# Reading the interface of a BLOC-1 subunit 7 minibinder

The surface this binder covers is long and helical, with hydrophobic side chains interspersed among polar and charged ones. It belongs to biogenesis of lysosome-related organelles complex 1 (BLOC-1) subunit 7 from Mesorhabditis. All structures and binding effects described here come from computer prediction, not from experiments.

Target sequence: MSQEKSSPIPSPDEVGGGSEMAAGIMAVIQPSVQLLDSQIVSTKRAQAVLAEKIQDMADLLHNLGEEPEYDLDVYTRKIDDSKRRITNAGSTLEKIHDRLSKLQREIARQVHKEKTEMTAPAPAPPKR

Starting binder, 87 residues: DEEIFELGIELLELVVKISQSSDLSIAEKYAKEFDEKADKARKKIREKIKTSKHPRLYKLQLKVVEAMGDYVKLNVEVLKIIEILSS

Computed backbone of the complex, before any changes:
Amino acid sequence: MSQEKSSPIPSPDEVGGGSEMAAGIMAVIQPSVQLLDSQIVSTKRAQAVLAEKIQDMADLLHNLGEEPEYDLDVYTRKIDDSKRRITNAGSTLEKIHDRLSKLQREIARQVHKEKTEMTAPAPAPPKR
Amino acid sequence: DEEIFELGIELLELVVKISQSSDLSIAEKYAKEFDEKADKARKKIREKIKTSKHPRLYKLQLKVVEAMGDYVKLNVEVLKIIEILSS
């Protein structure tokens, strides 16, 4: 039961220097990371609704093609092309979501590592 | 009418441009242009519903314009959140 609470997009100040700074930054931006994930999901859902409505319109134009009209055939081709291009743009959004998920896992791994070091019963030995 | 269908294609082109944009200011520029053209398109479509032999087609086209608007708005909101996180 692990929950990813890390930022998907690291800030320019995220340097591998201070663990307290990294933990503080993640606590501040965690609500925004959750909002971004929710908005991406909503956007993918809205893209699916749009594609469905475009397909409904293409189907209706096809049924009207029982009474052939030159302009409807040209318009149908343009609609199909636009649907294809919107679907391709959706794959770009999916790639962004995948990168965000990978970043969230990386940040969560670092937070867990810092938490373990801070709460460990044995302090780290000084360098030799 | 060809004017309405051409306007619908122009709106779809703006949707594609917005969905491919990674820059908030560019996406907001196209979204403003989309809103202006969508207002014009809705007015013309509503008039066509009253006079057309195919009112169901134009009613469905209104739903497509609405779905485009929802998608555009959400795309811009994603970019706004990304801008906040990168600042």
């Amino acid at each position: 039961m692990s929950q990813e609470k890390s930022s998907p997009i690291p800030s320019p100040d995220e340097v591998g220097g201070g663990s307290e700074m990294a933990a503080g930054i993640m606590a501040v931006i965690q609500p925004s990371v959750q909002l971004l994930d929710s908005q991406i999901v909503s956007t993918k859902r809205a893209q699916a609704v749009l594609a469905e409505k475009i397909q409904d319109m293409a189907d209706l134009l096809h049924n009207l093609g029982e009474e052939p009209e030159y302009d409807l055939d040209v318009y149908t081709r343009k609609i199909d092309d636009s649907k294809r291009r919107i679907t391709n743009a959706g794959s770009t959004l999916e790639k962004i979501h995948d990168r965000l998920s990978k970043l969230q896992r990386e940040i969560a791994r670092q937070v867990h590592k810092e938490k373990t070091e801070m709460t460990a019963p044995a302090p780290a030995p000084p360098k030799r | 009418d060809e004017e309405i269908f051409e306007l619908g294609i122009e709106l779809l082109e703006l949707v594609v441009k917005i969905s491919q944009s990674s820059d908030l200011s560019i996406a907001e520029k196209y979204a403003k242009e989309f809103d202006e053209k969508a207002d014009k398109a809705r007015k013309k479509i509503r008039e066509k519903i009253k006079t057309s032999k195919h009112p169901r087609l134009y009613k469905l086209q209104l739903k497509v314009v609405e779905a485009m608007g929802d998608y555009v708005k959400l795309n811009v909101e994603v970019l706004k959140i990304i801008e906040i996180l990168s600042s």

The binder's third helix runs along target residues 32 to 64, while its first helix meets target residues 75 to 86. Each round mutates the working design, the best binder so far. Residues belong to the binder unless marked as the target's.

## Round 1: L74N/L85I

L74 rests on target S42 and T43, and L85 on target S32 and L36. What do an amide and a leucine isomer bring?

Prediction: The modelled interaction gets much stronger, and both mutations enter the working design. N74 hydrogen-bonds to target Q39, S42 and T43, the last through a backbone contact. I85 keeps the old partners, and E77 now reaches target Q39. Asparagine probably suits this polar patch better than leucine.

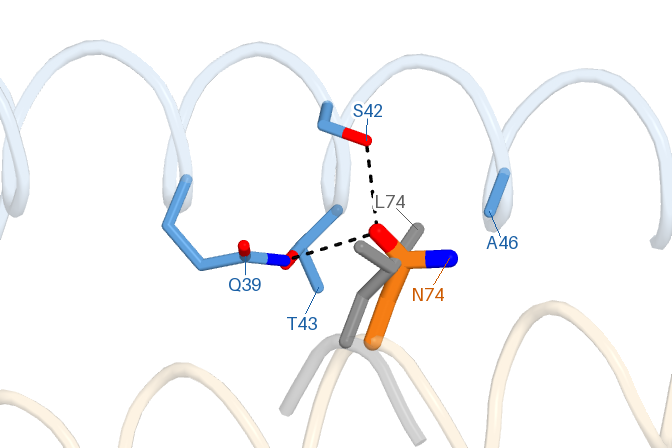
L74N beside target Q39, S42 and T43, with the old side chain gray, the new one orange and target residues blue. These views use one predicted model apiece and draw its polar contacts as dashes; only those that persist from model to model count as bonds in the text.

## Round 2: E13D/V15F

E13 forms a salt bridge with target R85, and V15 touches target I86. How do a shorter acid and a larger hydrophobe fare?

Prediction: A large predicted loss, with no reliable placement of the binder. Aspartate may fall short of the arginine, or phenylalanine may crowd the interface.

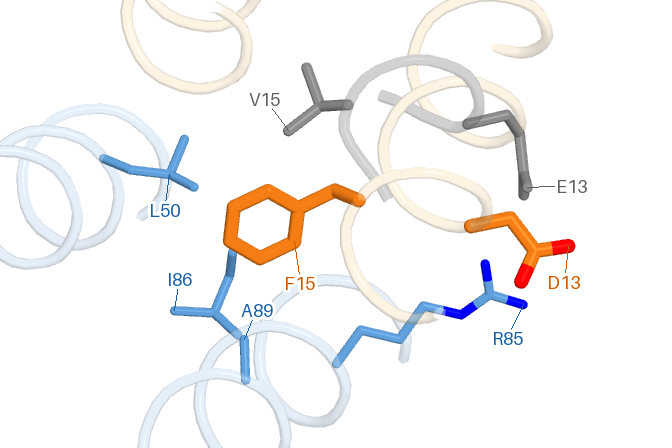
V15F and E13D near target R85 and I86.

## Round 3: R56K/Y71I

R56 grazes target L60, while Y71 lies across target T43, A46, Q47 and L50. Can lysine and isoleucine stand in?

Prediction: This is expected to be a far weaker binder, and its position becomes uncertain. Losing the broad ring seems the likelier cause, since R56 contributes little contact.

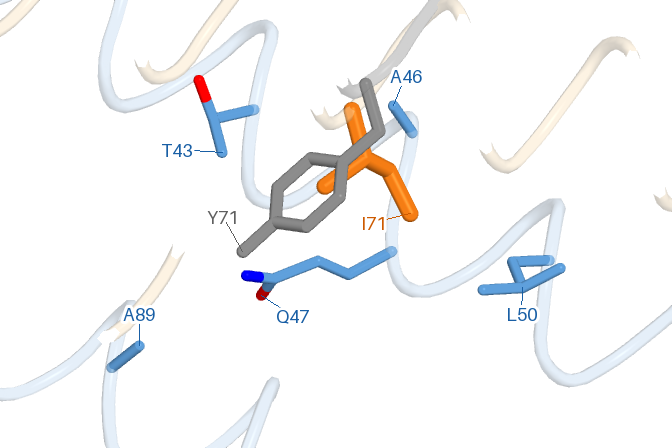
Y71I with target T43, A46, Q47 and L50.

## Round 4: L60F/Y71P

L60 sits against target D56, M57 and L60, and Y71 spans target T43 to L50. What follows from phenylalanine and proline here?

Prediction: The modelled interface deteriorates sharply. F60 keeps its partners, but P71 loses target T43, as does the backbone hydrogen bond involving N74. Proline probably disturbs the helix while covering less surface.

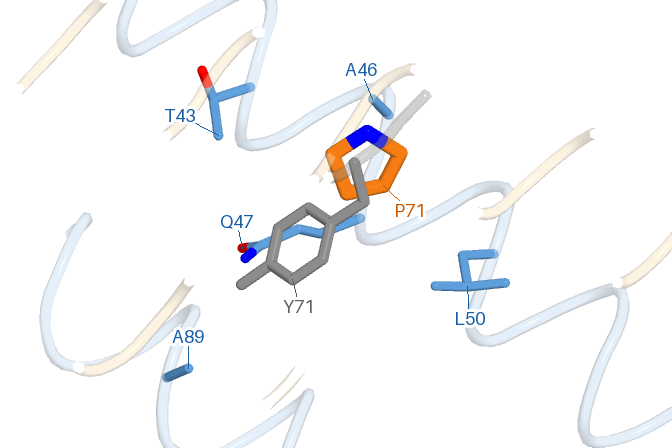
Y71P with target T43, A46, Q47 and L50.

## Round 5: F5Y/V15P

F5 contacts target Y75, and V15 contacts target I86. How does the first helix take a hydroxyl and a proline?

Prediction: The pair is predicted to be very harmful, leaving no dependable binding arrangement. Proline may break the helix, though the hydroxyl could also contribute.

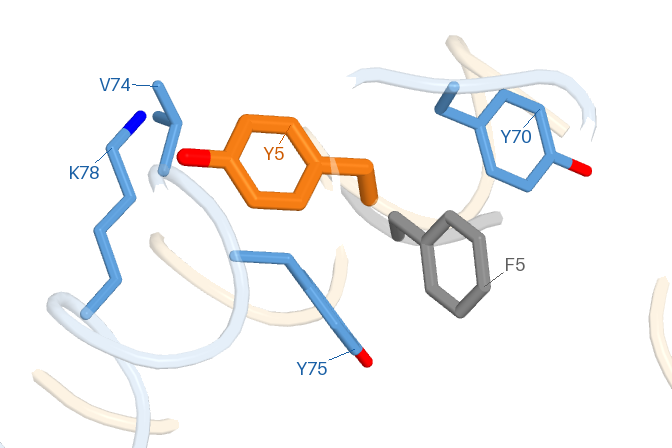
F5Y near target Y75 and K78, with the variant laid onto the earlier design's pose.

## Round 6: L60V/V78Y

L60 meets target D56, M57 and L60, and V78 meets target Q39 and I40. What if one shrinks while the other grows?

Prediction: The modelled interface improves, and both mutations are kept. V60 retains its partners. Y78 touches target L36, I40 and L93, so the ring may help by spanning more hydrophobic surface, although neither mutation is tested alone.

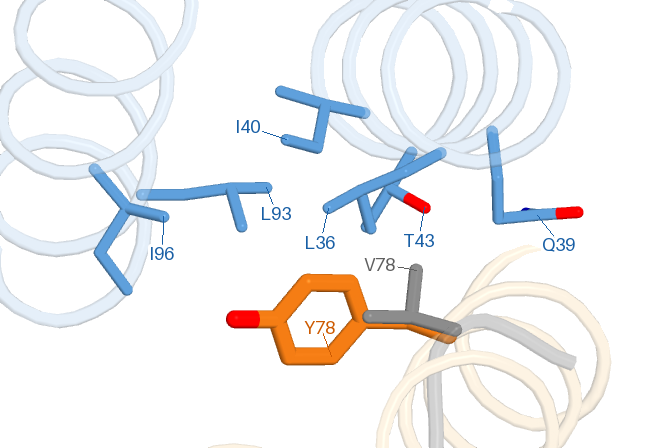
V78Y with target L36, I40 and L93.

## Round 7: E2K/Q61M

E2 has no lasting target contact, and Q61 leans on target M57. Do a reversed charge and a less polar side chain matter?

Prediction: The modelled interaction is essentially unchanged, so the working design stays. K2 only brushes target Y75, and M61 keeps the same partner as glutamine.

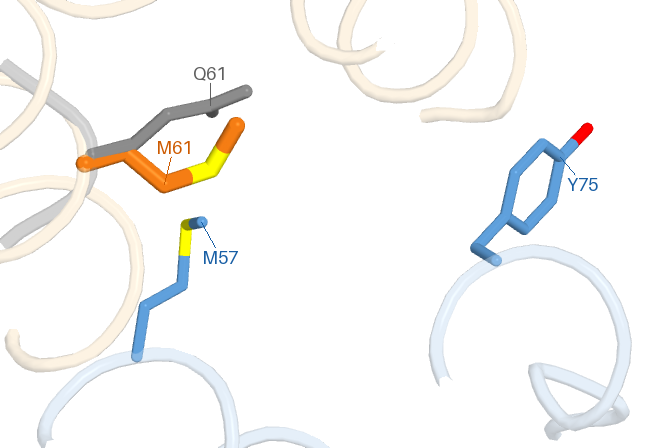
Q61M beside target M57 and Y75.

## Round 8: A67E/I85L

A67 touches target L50, and I85 touches target S32 and L36. What comes of adding glutamate and restoring leucine?

Prediction: The pair is predicted to be harmless but no help, and is not kept. E67 adds target V49, L85 keeps the same partners, and L57 loses target L64. Tolerance of leucine hints that N74 drove the gain in round 1.

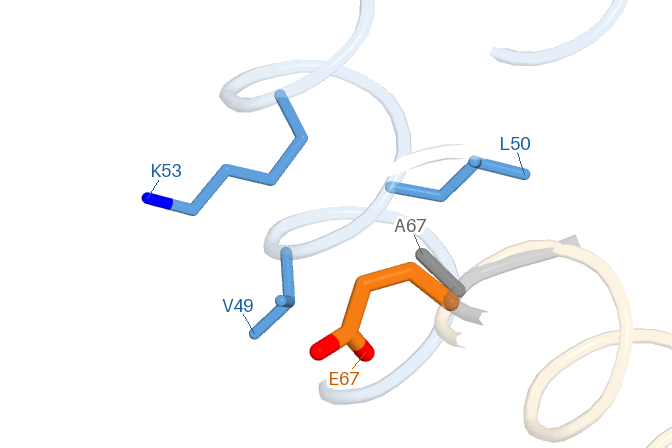
A67E beside target V49, L50 and K53.

## Round 9: Y71F/E77K

Y71 now reaches target I86 as well as T43, A46, Q47 and L50, while E77 touches target Q39. What happens without the hydroxyl and with the opposite charge?

Prediction: There is no clear predicted gain or loss, and neither mutation is kept. F71 holds every partner but target I86, and K77 still meets target Q39. The ring appears to matter more than its hydroxyl.

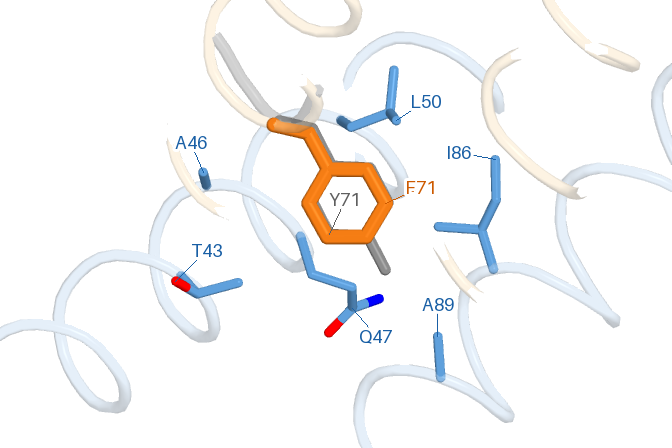
Y71F with target T43, A46, Q47, L50 and I86.

## Round 10: R56M/V60L

R56 rests on target L60, and V60 on target D56, M57 and L60. How do methionine and a return to leucine compare?

Prediction: The modelled interaction gets weaker. M56 has no consistent contact, and although L60 keeps its partners, V64 loses target I54. The lost arginine contact or the extra bulk at 60 could be responsible.

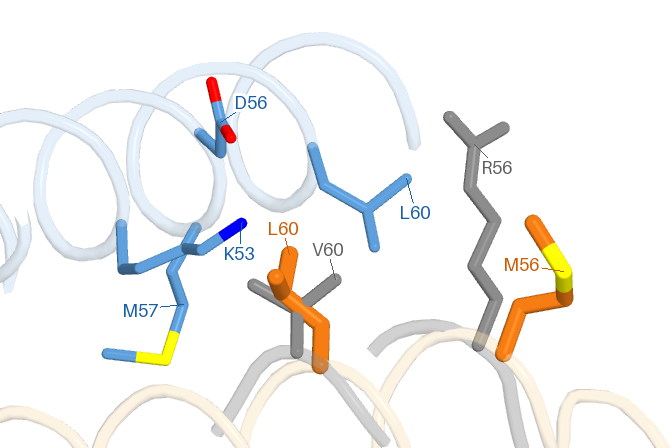
V60L and R56M near target D56, M57 and L60.

## Round 11: F5K/I81Y

F5 lies against target Y75, and I81 against target L35, L36 and Q39. What do lysine and tyrosine do there?

Prediction: A much weaker binder is expected, with no trustworthy placement. Lysine puts a charge where an aromatic ring was, and tyrosine may fit poorly at 81; the effects cannot be separated.

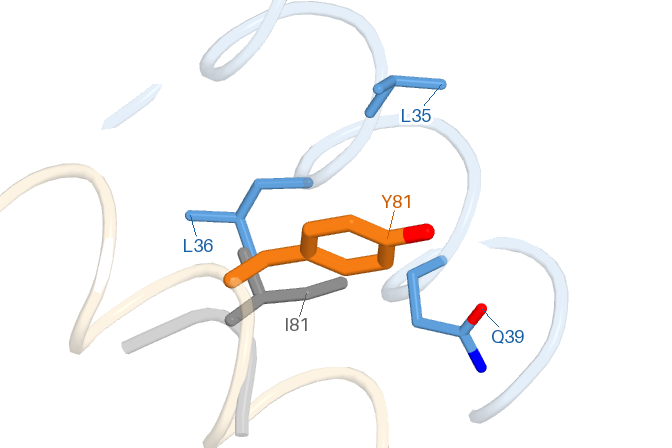
I81Y with target L35, L36 and Q39.

## Round 12: L12R/M68V

L12 nestles among target I54, I79 and S82, and M68 touches target L50. What do arginine and a shorter hydrophobe change?

Prediction: The modelled interface deteriorates severely, and the binder docks differently. R12 merely skims target S32, and V68 has no stable partner. A charge is probably hard to bury between the target's isoleucines.

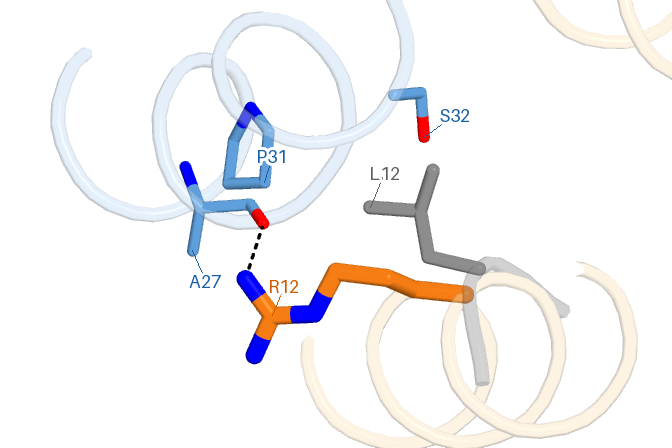
L12R near target A27, P31 and S32, with the old binder laid onto the new pose.

## Round 13: Q61M/A67E

Q61 contacts target M57, and A67 contacts target L50. How do these previously tried mutations behave together?

Prediction: A predicted gain, and both join the working design. M61 stays on target M57, E67 adds target V49, and L57 loses target L64. Extra nonpolar contact may help, but the contacts do not explain why each made no difference in its earlier pairing.

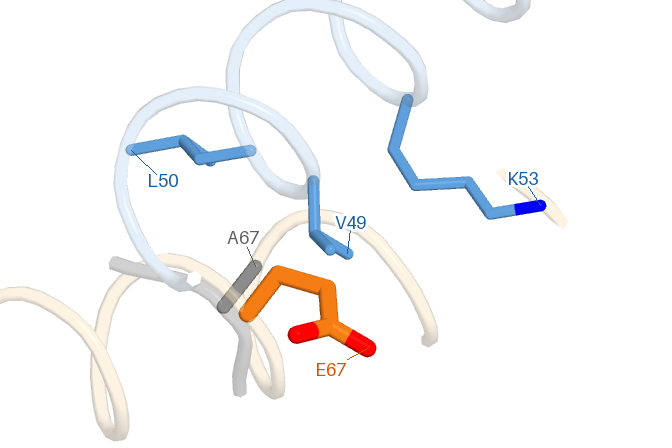
A67E with target V49, L50 and K53.

## Round 14: F5Y/V15Y

F5 now sits among target L61, L72 and Y75, and V15 touches target I86. What does tyrosine do at both sites?

Prediction: The pair is predicted to be highly harmful, and the binder finds no convincing position. The hydroxyl may suit the leucines poorly, or position 15 may need valine's compact, helix-compatible shape.

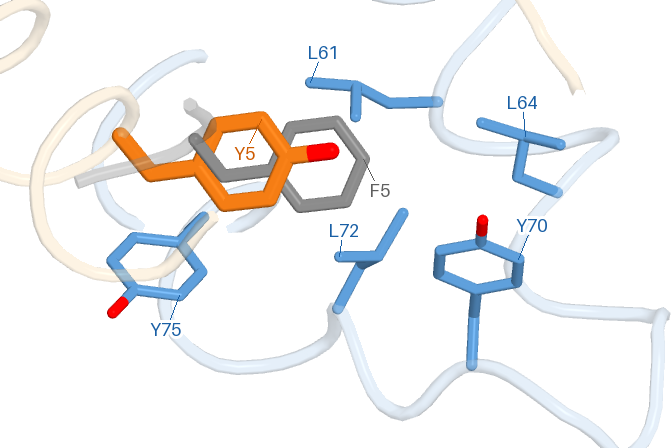
F5Y among target L61, L72 and Y75.

## Round 15: Y71R/L79M

Y71 covers target A46, Q47, L50 and I86, while L79 just reaches target K5. How do arginine and methionine fare?

Prediction: This is expected to be a weaker binder. R71 hydrogen-bonds to target Q47 but loses target I86, and M79 makes no regular contact. E6 gains a salt bridge to target K78, yet F5, L12 and V16 lose target L72, I79 and S82, respectively. The new polar bonds apparently cannot repay the lost packing.

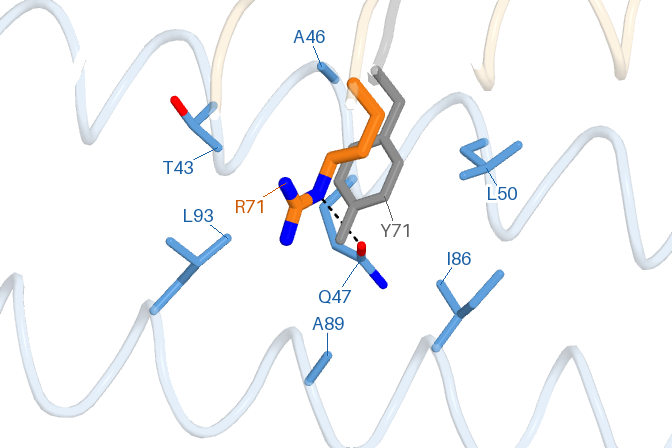
Y71R with target T43, Q47, L50 and I86.

## Round 16: F5A/S86T

F5 contacts target L61, L72 and Y75, whereas S86 hardly meets target P8. What follows from removing a ring and adding a methyl?

Prediction: A large predicted loss, with the binding arrangement left uncertain. Alanine probably leaves the hydrophobic site unfilled, a likelier cause than the peripheral threonine.

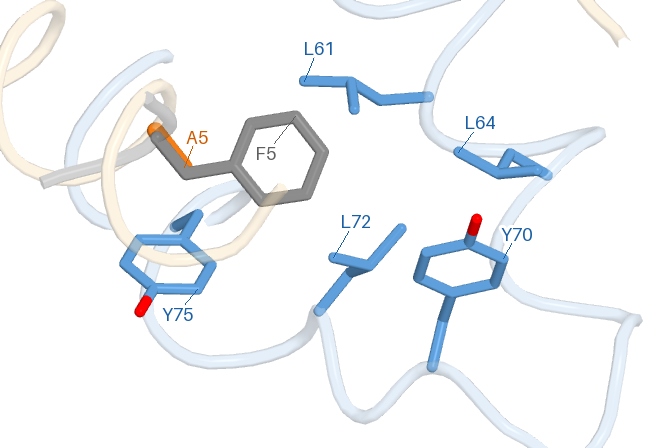
F5A near target L61, L72 and Y75, with the variant laid onto the earlier design's pose.

## Round 17: V16L/M61L

V16 touches target S82, R85 and I86, and M61 touches target M57. Is leucine equivalent at these sites?

Prediction: The modelled interaction gets weaker. Both leucines keep the old partners, but F5, L12 and V15 lose target L72, I79 and I86, respectively. The larger L16 may nudge the first helix away.

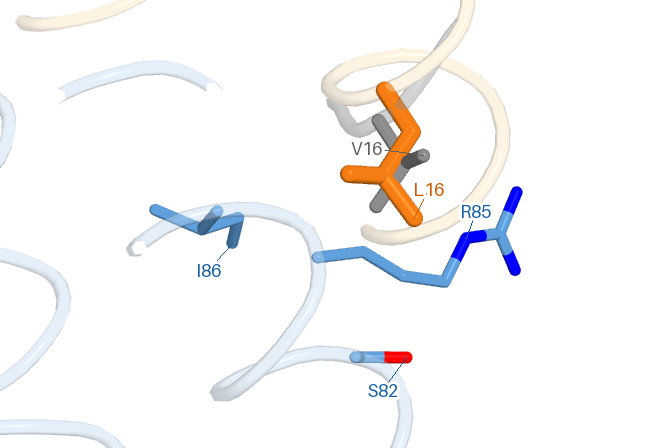
V16L with target S82, R85 and I86.

## Round 18: E67Q/N74Q

E67 lies on target V49 and L50, and N74 hydrogen-bonds to target Q39, S42 and T43. What does glutamine offer at each?

Prediction: The modelled interface holds about level, and the working design stays. Q67 keeps both partners, suggesting that the charge is dispensable. Q74 still bonds to target Q39 and T43, trading target S42 for contact with target A46.

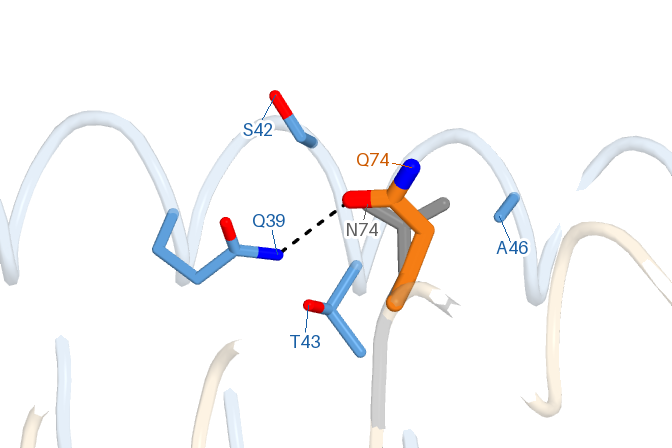
N74Q with target Q39, S42, T43 and A46.

## Round 19: Q20Y/M68V

Q20 lightly touches target R85, and M68 rests on target L50. What results from a ring at 20 and valine at 68?

Prediction: The modelled interaction gets far weaker. Y20 hydrogen-bonds to the backbone of target R85 and touches target A89. V68 still meets target L50, but I82 loses target L36. These contacts hardly explain so large a drop, though M68V also features in round 12's predicted loss.

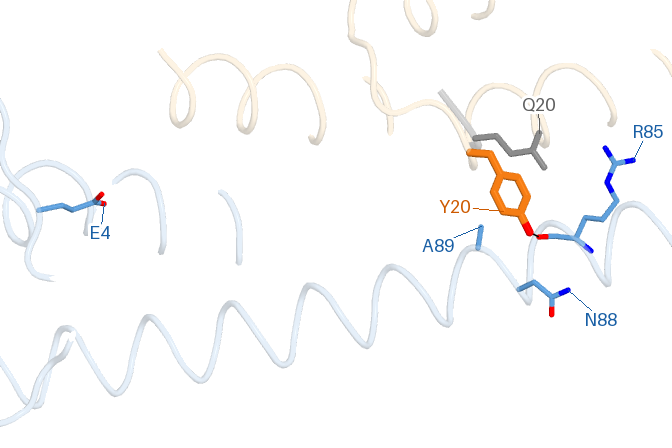
Q20Y with target R85, N88 and A89.

## The resulting design

The best design comes from round 13 and carries L60V/Q61M/A67E/L74N/V78Y/L85I. It is expected to be a much stronger binder than the start, and its interface is modelled with confidence.

Final sequence: DEEIFELGIELLELVVKISQSSDLSIAEKYAKEFDEKADKARKKIREKIKTSKHPRLYKVMLKVVEEMGDYVKNNVEYLKIIEIISS

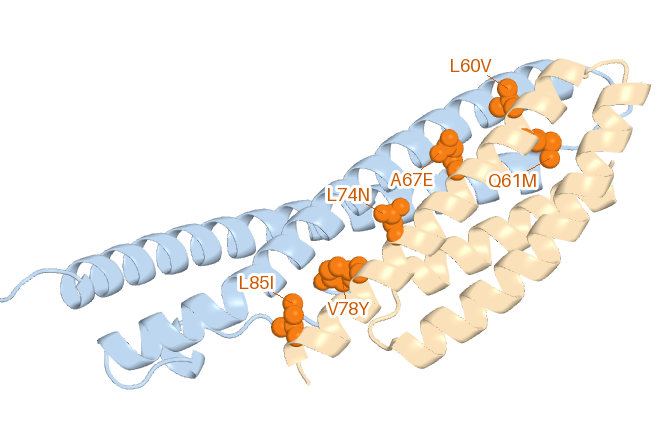
The final complex, with the target pale blue, the binder pale orange and side chains that differ from the start as orange spheres.

## What this target wants

Because the mutations come in pairs, preferences at single positions are inferences. On the first helix, the predictions favor close hydrophobic packing: F5 among target L61, L72 and Y75, L12 between target I54 and I79, and compact valines at 15 and 16 against target I86.

On the third helix, they favor an aromatic ring at 71 beside target L50 and an amide at 74 for hydrogen bonds around target Q39 and T43. Y78, I81 and isoleucine or leucine at 85 cover the patch around target L36. Toward the other end, V60 and M61 meet target M57, while glutamate or glutamine at 67 and methionine at 68 cover target L50.

The predictions argue against proline within these helices, charge at 5 or 12, extra bulk at 15, 16 or 81, shortening M68, and removing the ring at 5 or 71. Even tyrosine at 5 appears only alongside large predicted losses. A new hydrogen bond seems most useful where it fits a polar patch and leaves the surrounding packing intact.